The target is a glutaredoxin domain-containing protein from Microbacteriaceae, possibly one domain of a longer chain, and the binder is a nanobody (VHH).

Target sequence: MSASTTPAELPGTVLVYGRVDCTDTQRTRALLERLAVPAEFLDVESDAALAREAARLGGGPRVPVVRFPDGTVEVEPSDELVLDRLGLER

Starting nanobody: DVQLVESGGGLVQAGGSLRVSCAASGRTSSIKAMGWFRQAPGKEREFVAAIILKSGLTYYADSVKGRFTISRDSAKNTVYLQMNSLKPEDTAVYYCAAKKVVRTIKDWGESEFDYWGQGTQVTVSS

Numbering runs sequentially along each chain, with no antibody scheme. The starting site joins nonpolar target residues, including A36, V37, P69, L86 and L88, with the acidic D84 and E89. The nanobody reaches it through two loops, CDR2 and CDR3.

Every structure here is computed, and every effect on binding is a judgment from a model's rating of the interface, not a measurement. Each variant is built on the running best, initially the starting nanobody, and replaces it only by improving on it.

## Variant 1: positions 52, 55 and 101

Problem: What does I52K+S55P+V101P do across the two loops?

Solution: Predicted affinity falls, and the model cannot place the variant reliably. In the running best, I52 rests against target L88, S55 hydrogen-bonds to the backbone of target L86, and V101 grazes target E89. Lysine brings charge to a nonpolar contact and proline cannot donate a hydrogen bond, but the effects cannot be separated.

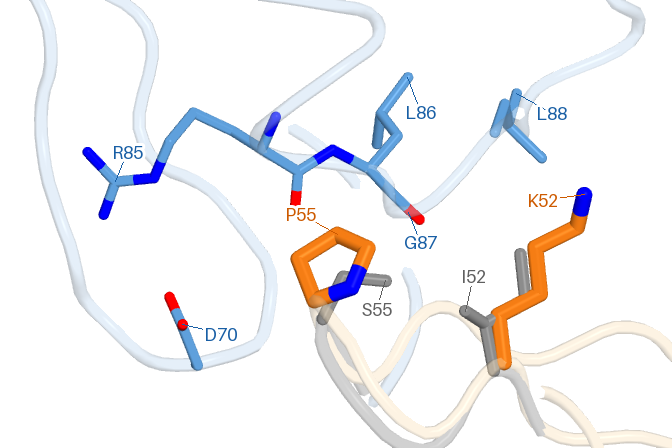
I52K+S55P laid onto the earlier pose near target D70 and R85 to L88, with old side chains gray, new ones orange and target residues blue. Only one of the repeated predictions is pictured each time, with dashes for its possible hydrogen bonds; the text follows the consensus of the predictions, so the two can differ.

## Variant 2: positions 55, 57 and 105

Problem: How does the more polar combination S55T+L57S+I105R fare?

Solution: It is predicted to weaken binding, and no dependable pose emerges. Binder L57 ordinarily lies on target V37, P69 and L86, and binder I105 on target A36 and V37. Threonine keeps a hydroxyl at 55, so losing these greasy contacts is a plausible cause, though an unproven one.

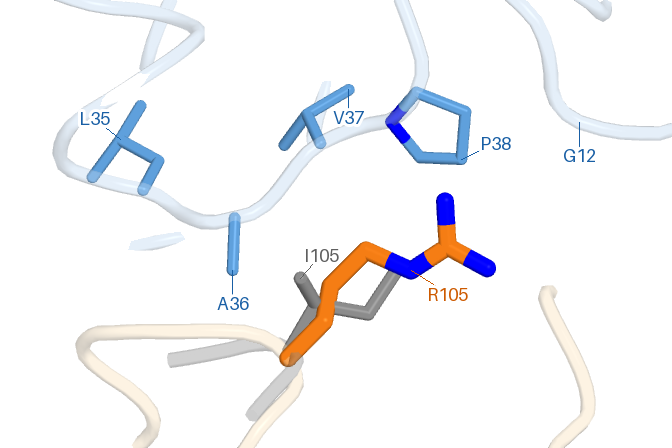
I105R beside target G12 and L35 to P38.

## Variant 3: positions 55, 56 and 103

Problem: What follows from S55N+G56V+R103Q?

Solution: Predicted affinity is lower, with the binder's placement uncertain. G56 sits at the edge of target G12 and P69, while R103 lies along target E89 and hydrogen-bonds to the R90 backbone. Valine may restrict a turn that glycine allows, but the other substitutions could equally matter.

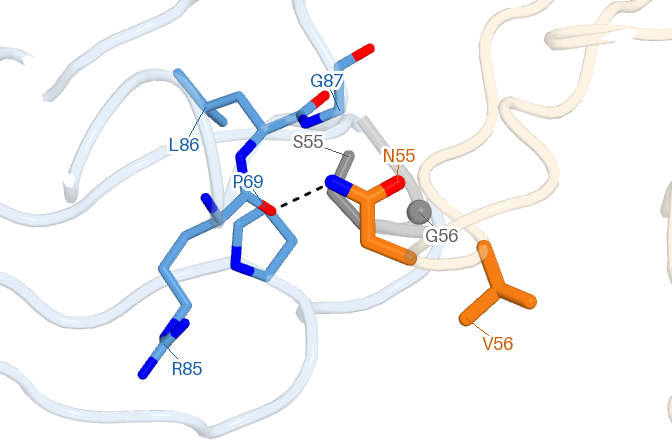
S55N+G56V near target P69, R85, L86 and G87.

## Variant 4: positions 55, 56 and 103

Problem: What if the same positions become aromatic, in S55F+G56W+R103Y?

Solution: Predicted binding is reduced, again without a trustworthy pose. Large rings replace the small S55 and G56 beside target L86 and P69. Crowding is a reasonable guess, and the result says little about tyrosine at 103 alone.

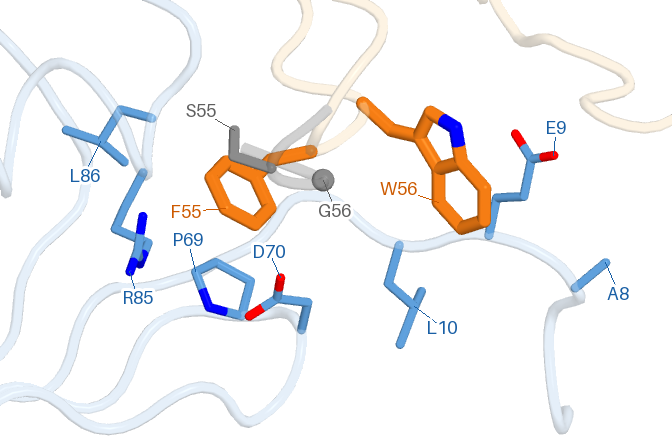
S55F+G56W with target A8 to L10, P69, D70, R85 and L86.

## Variant 5: position 57

Problem: What does L57F do in CDR2?

Solution: Predicted binding is essentially unchanged, so leucine stays. Phenylalanine keeps leucine's contacts with target V37, P69 and L86 and extends to G12 and P38. Binder I105 also reaches target P38, while binder I52 leaves target L88. The patch appears to accept a larger hydrophobic group without rewarding it.

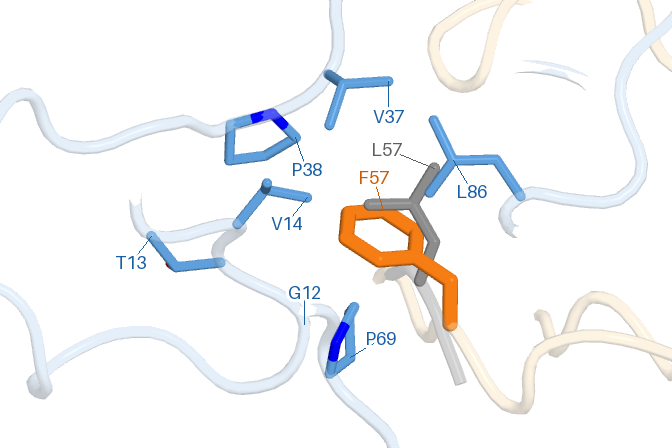
L57F among target G12, V14, V37, P38, P69 and L86.

## Variant 6: position 57

Problem: And what about L57E at the same spot?

Solution: Predicted affinity falls, and the model finds no convincing arrangement. Glutamate would have to shed water against target V37, P69 and L86, none of which can balance its charge. Taken with phenylalanine, this suggests that the position needs nonpolar character more than one exact shape.

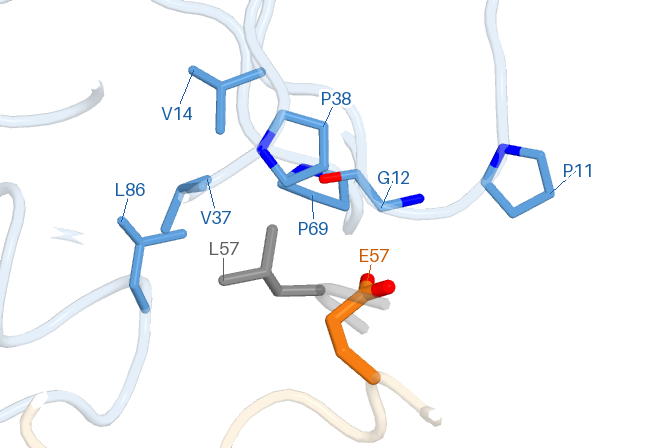
L57E among target G12, V14, V37, P38, P69 and L86.

## Variant 7: positions 54, 56 and 57

Problem: How does CDR2 respond to K54E+G56S+L57Q?

Solution: The combination is predicted to weaken binding and leaves the pose unresolved. Binder K54 makes a salt bridge with target D84 and hydrogen-bonds to its backbone, so glutamate would set acid against acid. Glutamine also makes position 57 polar, and serine stiffens 56. Any of these may contribute.

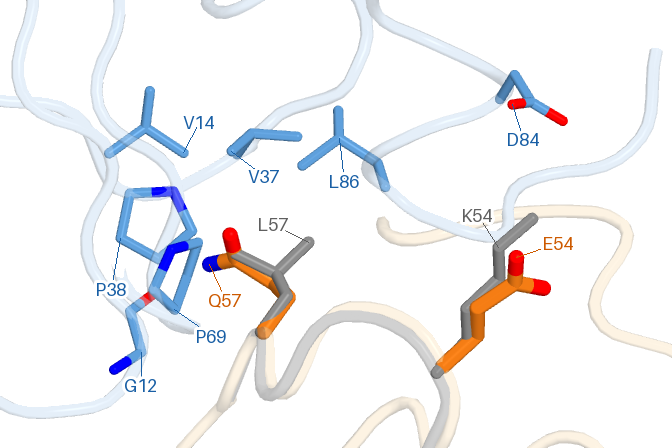
K54E+L57Q laid onto the earlier pose near target V37, P69, D84 and L86.

## Variant 8: position 103

Problem: What does R103Y do on its own in CDR3?

Solution: Predicted affinity rises, and this becomes the running best. Tyrosine still lies against target E89 but gives up arginine's hydrogen bond to the R90 backbone. Its neighbor T104 gains contact with target L35 and L83 and a backbone hydrogen bond with E89. Binder I52 loses target L88, and I105 loses target A36 and V37.

The benefit may come from reseating the loop. Variant 4 contained this same substitution, so a combination can hide a useful change.

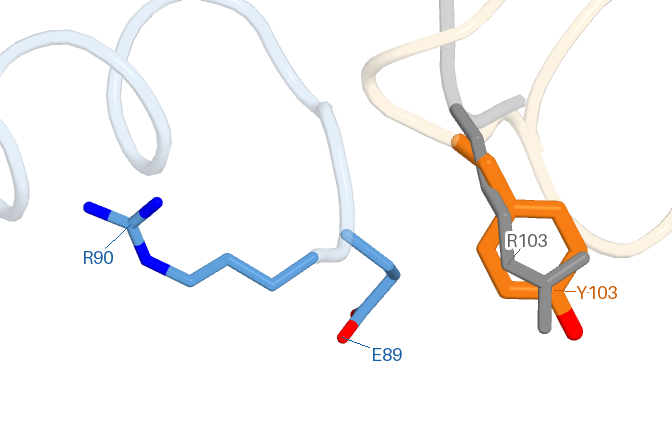
R103Y beside target E89 and R90.

## Variant 9: positions 57 and 104

Problem: With Y103 in place, what does L57N+T104D do?

Solution: Predicted affinity falls sharply, and no reliable complex forms in the model. Both positions face nonpolar target residues: V37, P69 and L86 for 57, and L35 and L83 for 104. An amide and an acid probably suit these poorly, and aspartate may also be repelled by target E89.

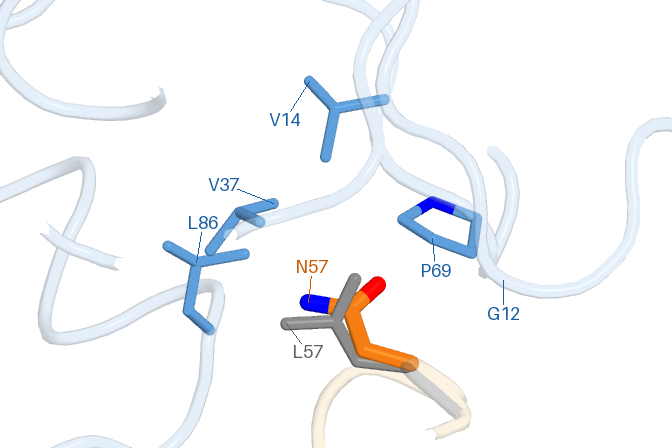
L57N laid onto the earlier pose near target G12, V14, V37, P69 and L86.

## Variant 10: positions 102 and 104

Problem: What happens to CDR3 with V102Q+T104F?

Solution: Predicted binding is reduced, and the pose is in doubt. Binder V102 covers target L88, and both V102 and T104 form backbone hydrogen bonds with target E89. Their branched side chains favor an extended backbone, so replacing them could disturb that pairing.

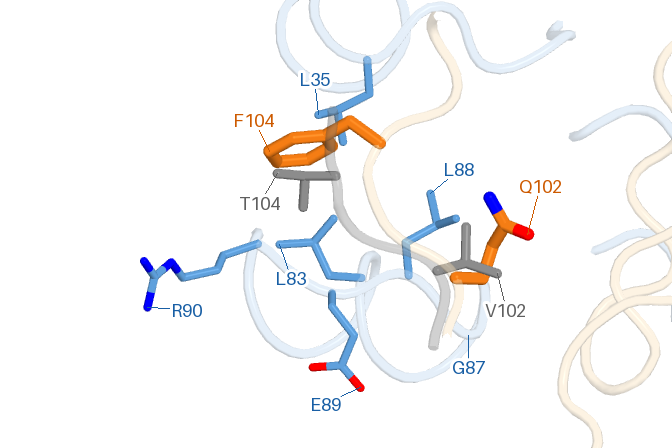
V102Q+T104F near target L35, L83 and G87 to R90.

## Variant 11: position 55

Problem: What does S55P do as a single substitution?

Solution: Predicted affinity is lower, with no well-defined placement. Proline removes the hydroxyl of a serine that hydrogen-bonds to the backbone of target L86, and it constrains the loop. In this background, the exchange appears to cost more than it returns.

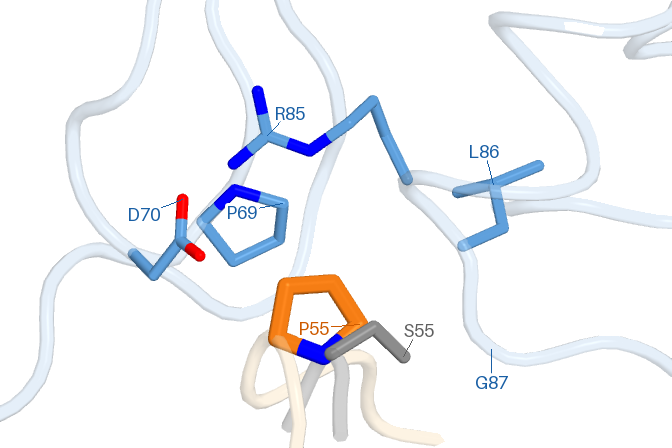
S55P near target P69, D70 and R85 to G87.

## Variant 12: positions 55 and 106

Problem: How does S55Q+K106L, with a change in each loop, compare?

Solution: Predicted binding is improved, and both substitutions are carried forward. Q55 trades serine's bond to target L86 for a backbone hydrogen bond with D70, and lies along R85, L86 and G87. L106 meets target A36, whereas lysine touched L88 and bonded to the L35 backbone.

Binder T58 gains hydrogen bonds to the target G12 backbone and L57 reaches target P38, while K54 lets go of target D84. CDR2 seems to settle differently, but neither substitution can be credited alone.

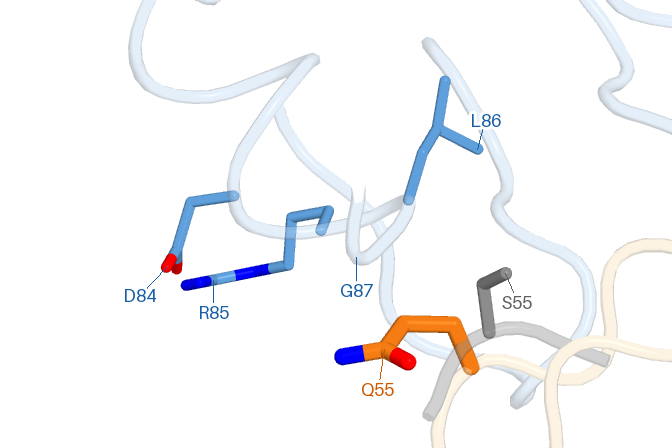
S55Q beside target D84 to G87.

## Variant 13: position 59

Problem: What is the effect of removing a hydroxyl with Y59F?

Solution: Predicted affinity is higher, so F59 joins the running best. Either ring rests on target P38, and the contacts do not explain the gain. Perhaps a wholly nonpolar ring is easier to bury there.

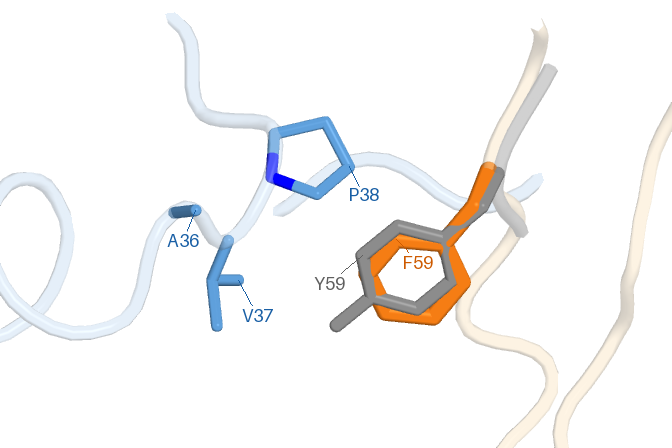
Y59F beside target A36, V37 and P38.

## Variant 14: position 102

Problem: What does V102G do in CDR3?

Solution: It is predicted to weaken binding greatly, and the model cannot settle on a pose. Glycine removes the side chain covering target L88 and loosens the backbone that pairs with target E89. This single substitution suggests that valine serves as an anchor.

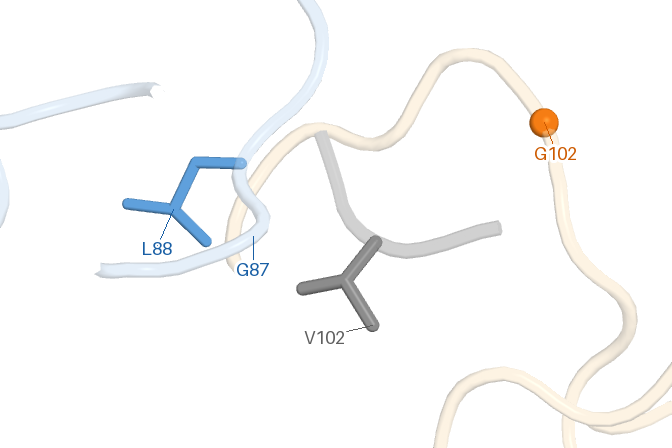
V102G laid onto the earlier pose beside target G87 and L88.

## Variant 15: position 55

Problem: How does proline fare in the present background, as Q55P?

Solution: Predicted binding is about the same, so Q55 stays. Proline keeps the backbone hydrogen bond with target D70 and nestles against P69, D70, R85 and L86, while binder L57 loses target L86. Unlike in variant 11, the running best already uses its backbone here, which may be why proline now carries no cost.

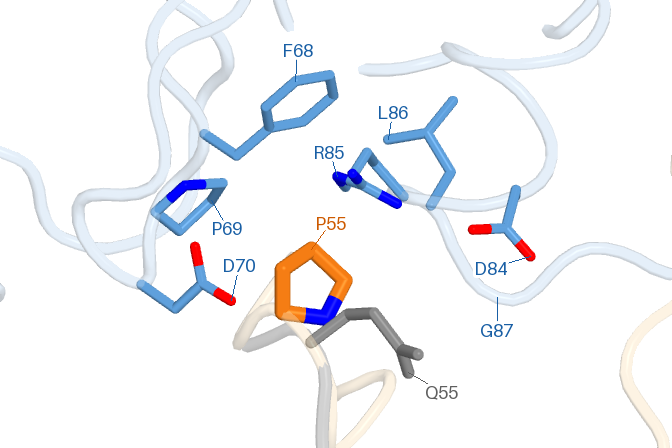
Q55P near target F68 to D70 and D84 to G87.

## Variant 16: positions 55, 58 and 105

Problem: What does the combination Q55P+T58G+I105P do?

Solution: Predicted affinity rises sharply, and all three substitutions enter the running best. P55 sits as in variant 15. G58 gives up threonine's hydrogen bonds to target P11 and G12 and only brushes P11 and P38. Neither isoleucine nor proline at 105 touches the target consistently.

The binder shifts. G56 now pairs with the backbone of target G12, and the framework joins in, with S71 against target L10 and R72 bonded backbone to backbone with target E9. Binder L57, T104 and L106 lose target P38, L83 and A36, respectively. Since Q55P alone is neutral, the gain appears to need T58G, I105P or both, perhaps because they permit this new seating.

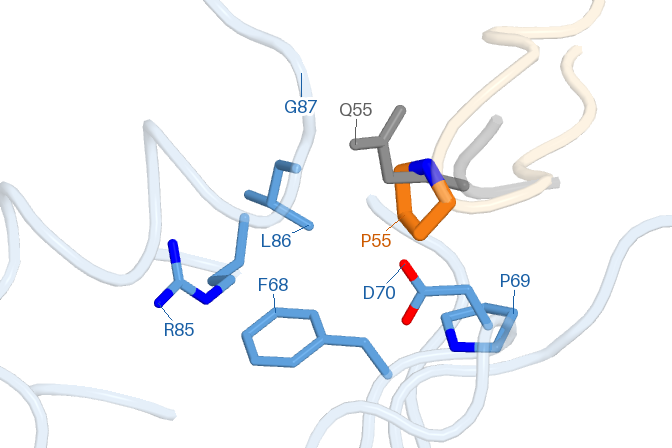
Q55P with the old binder laid onto the new pose, near target F68 to D70 and R85 to G87.

## Variant 17: position 55

Problem: What happens when P55V swaps one small nonpolar residue for another?

Solution: Predicted affinity is much lower. Valine still touches target P69, D70 and L86, but loses R85 and the backbone hydrogen bond with D70. The binder moves, pulling L57 off target P69 and L86 and F59 off target P38. New contacts from K54 to the target D84 backbone and from L57 to P38 evidently do not compensate. In this pose, proline probably matters for loop shape.

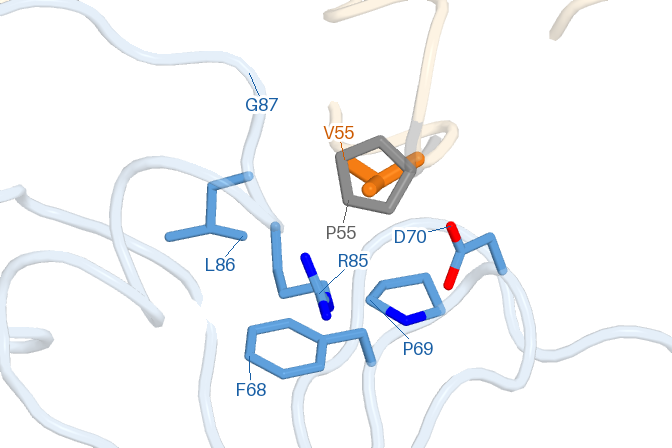
P55V near target F68 to D70 and R85 to G87.

## Variant 18: positions 51, 55 and 106

Problem: What comes of I51Y+P55F+L106S?

Solution: Predicted binding is greatly reduced, and no credible pose is found. Binder I51 only skims target P11, as L106 does target L35 and A36. Losing P55 is a likely cause, given variant 17, though a bulky tyrosine at 51 or serine at 106 could add to it.

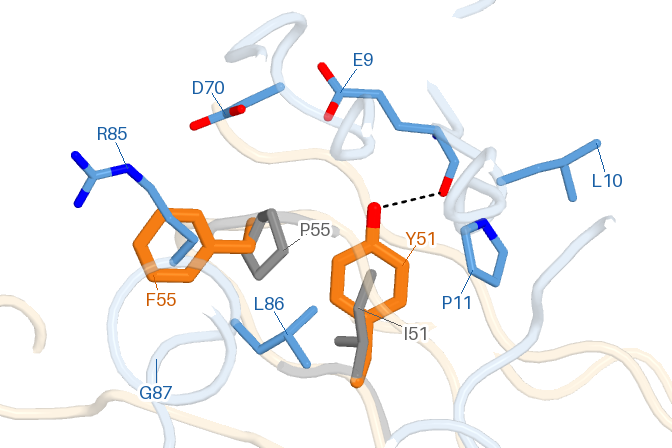
I51Y+P55F near target E9 to P11, D70 and R85 to G87.

## What the target wants

The best design overall is variant 16, which differs from the start by S55P+T58G+Y59F+R103Y+I105P+K106L. Its predicted affinity is far higher, and its interface is modelled with confidence.

Final nanobody: DVQLVESGGGLVQAGGSLRVSCAASGRTSSIKAMGWFRQAPGKEREFVAAIILKPGLGFYADSVKGRFTISRDSAKNTVYLQMNSLKPEDTAVYYCAAKKVVYTPLDWGESEFDYWGQGTQVTVSS

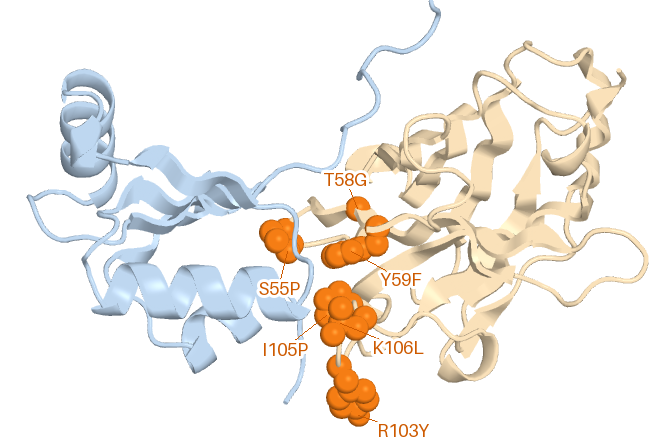
The whole final complex, with the target pale blue, the binder pale orange and side chains that differ from the start as orange spheres.

In CDR2, the predictions favor a hydrophobic residue at 57, leucine or phenylalanine, over target V37, P69 and L86, and phenylalanine at 59 on target P38. In the final pose they favor proline at 55, whose backbone bonds to target D70. It is flanked by K54, in a salt bridge with D70, and G56, paired with target G12. G58 and P105 accompany this pose, though their separate roles are unknown.

In CDR3, they favor valine at 102, covering target L88 and pairing with the E89 backbone, and tyrosine at 103, which lies against E89 along with V101. The framework extends the modelled interface, although these positions are never varied: S71 meets target L10, Y80 meets A8, S74 hydrogen-bonds to E9, and R72 holds E9 through both backbone and salt bridge.

The predictions argue against charged or polar residues at 57, glycine at 102 and valine in place of P55. Replacing G56 or T104, or reversing the charge at 54, also looks unfavorable, but only on the evidence of combinations. Above all, they favor nonpolar contacts supported by backbone hydrogen bonds, with each side chain judged in the context of its loop.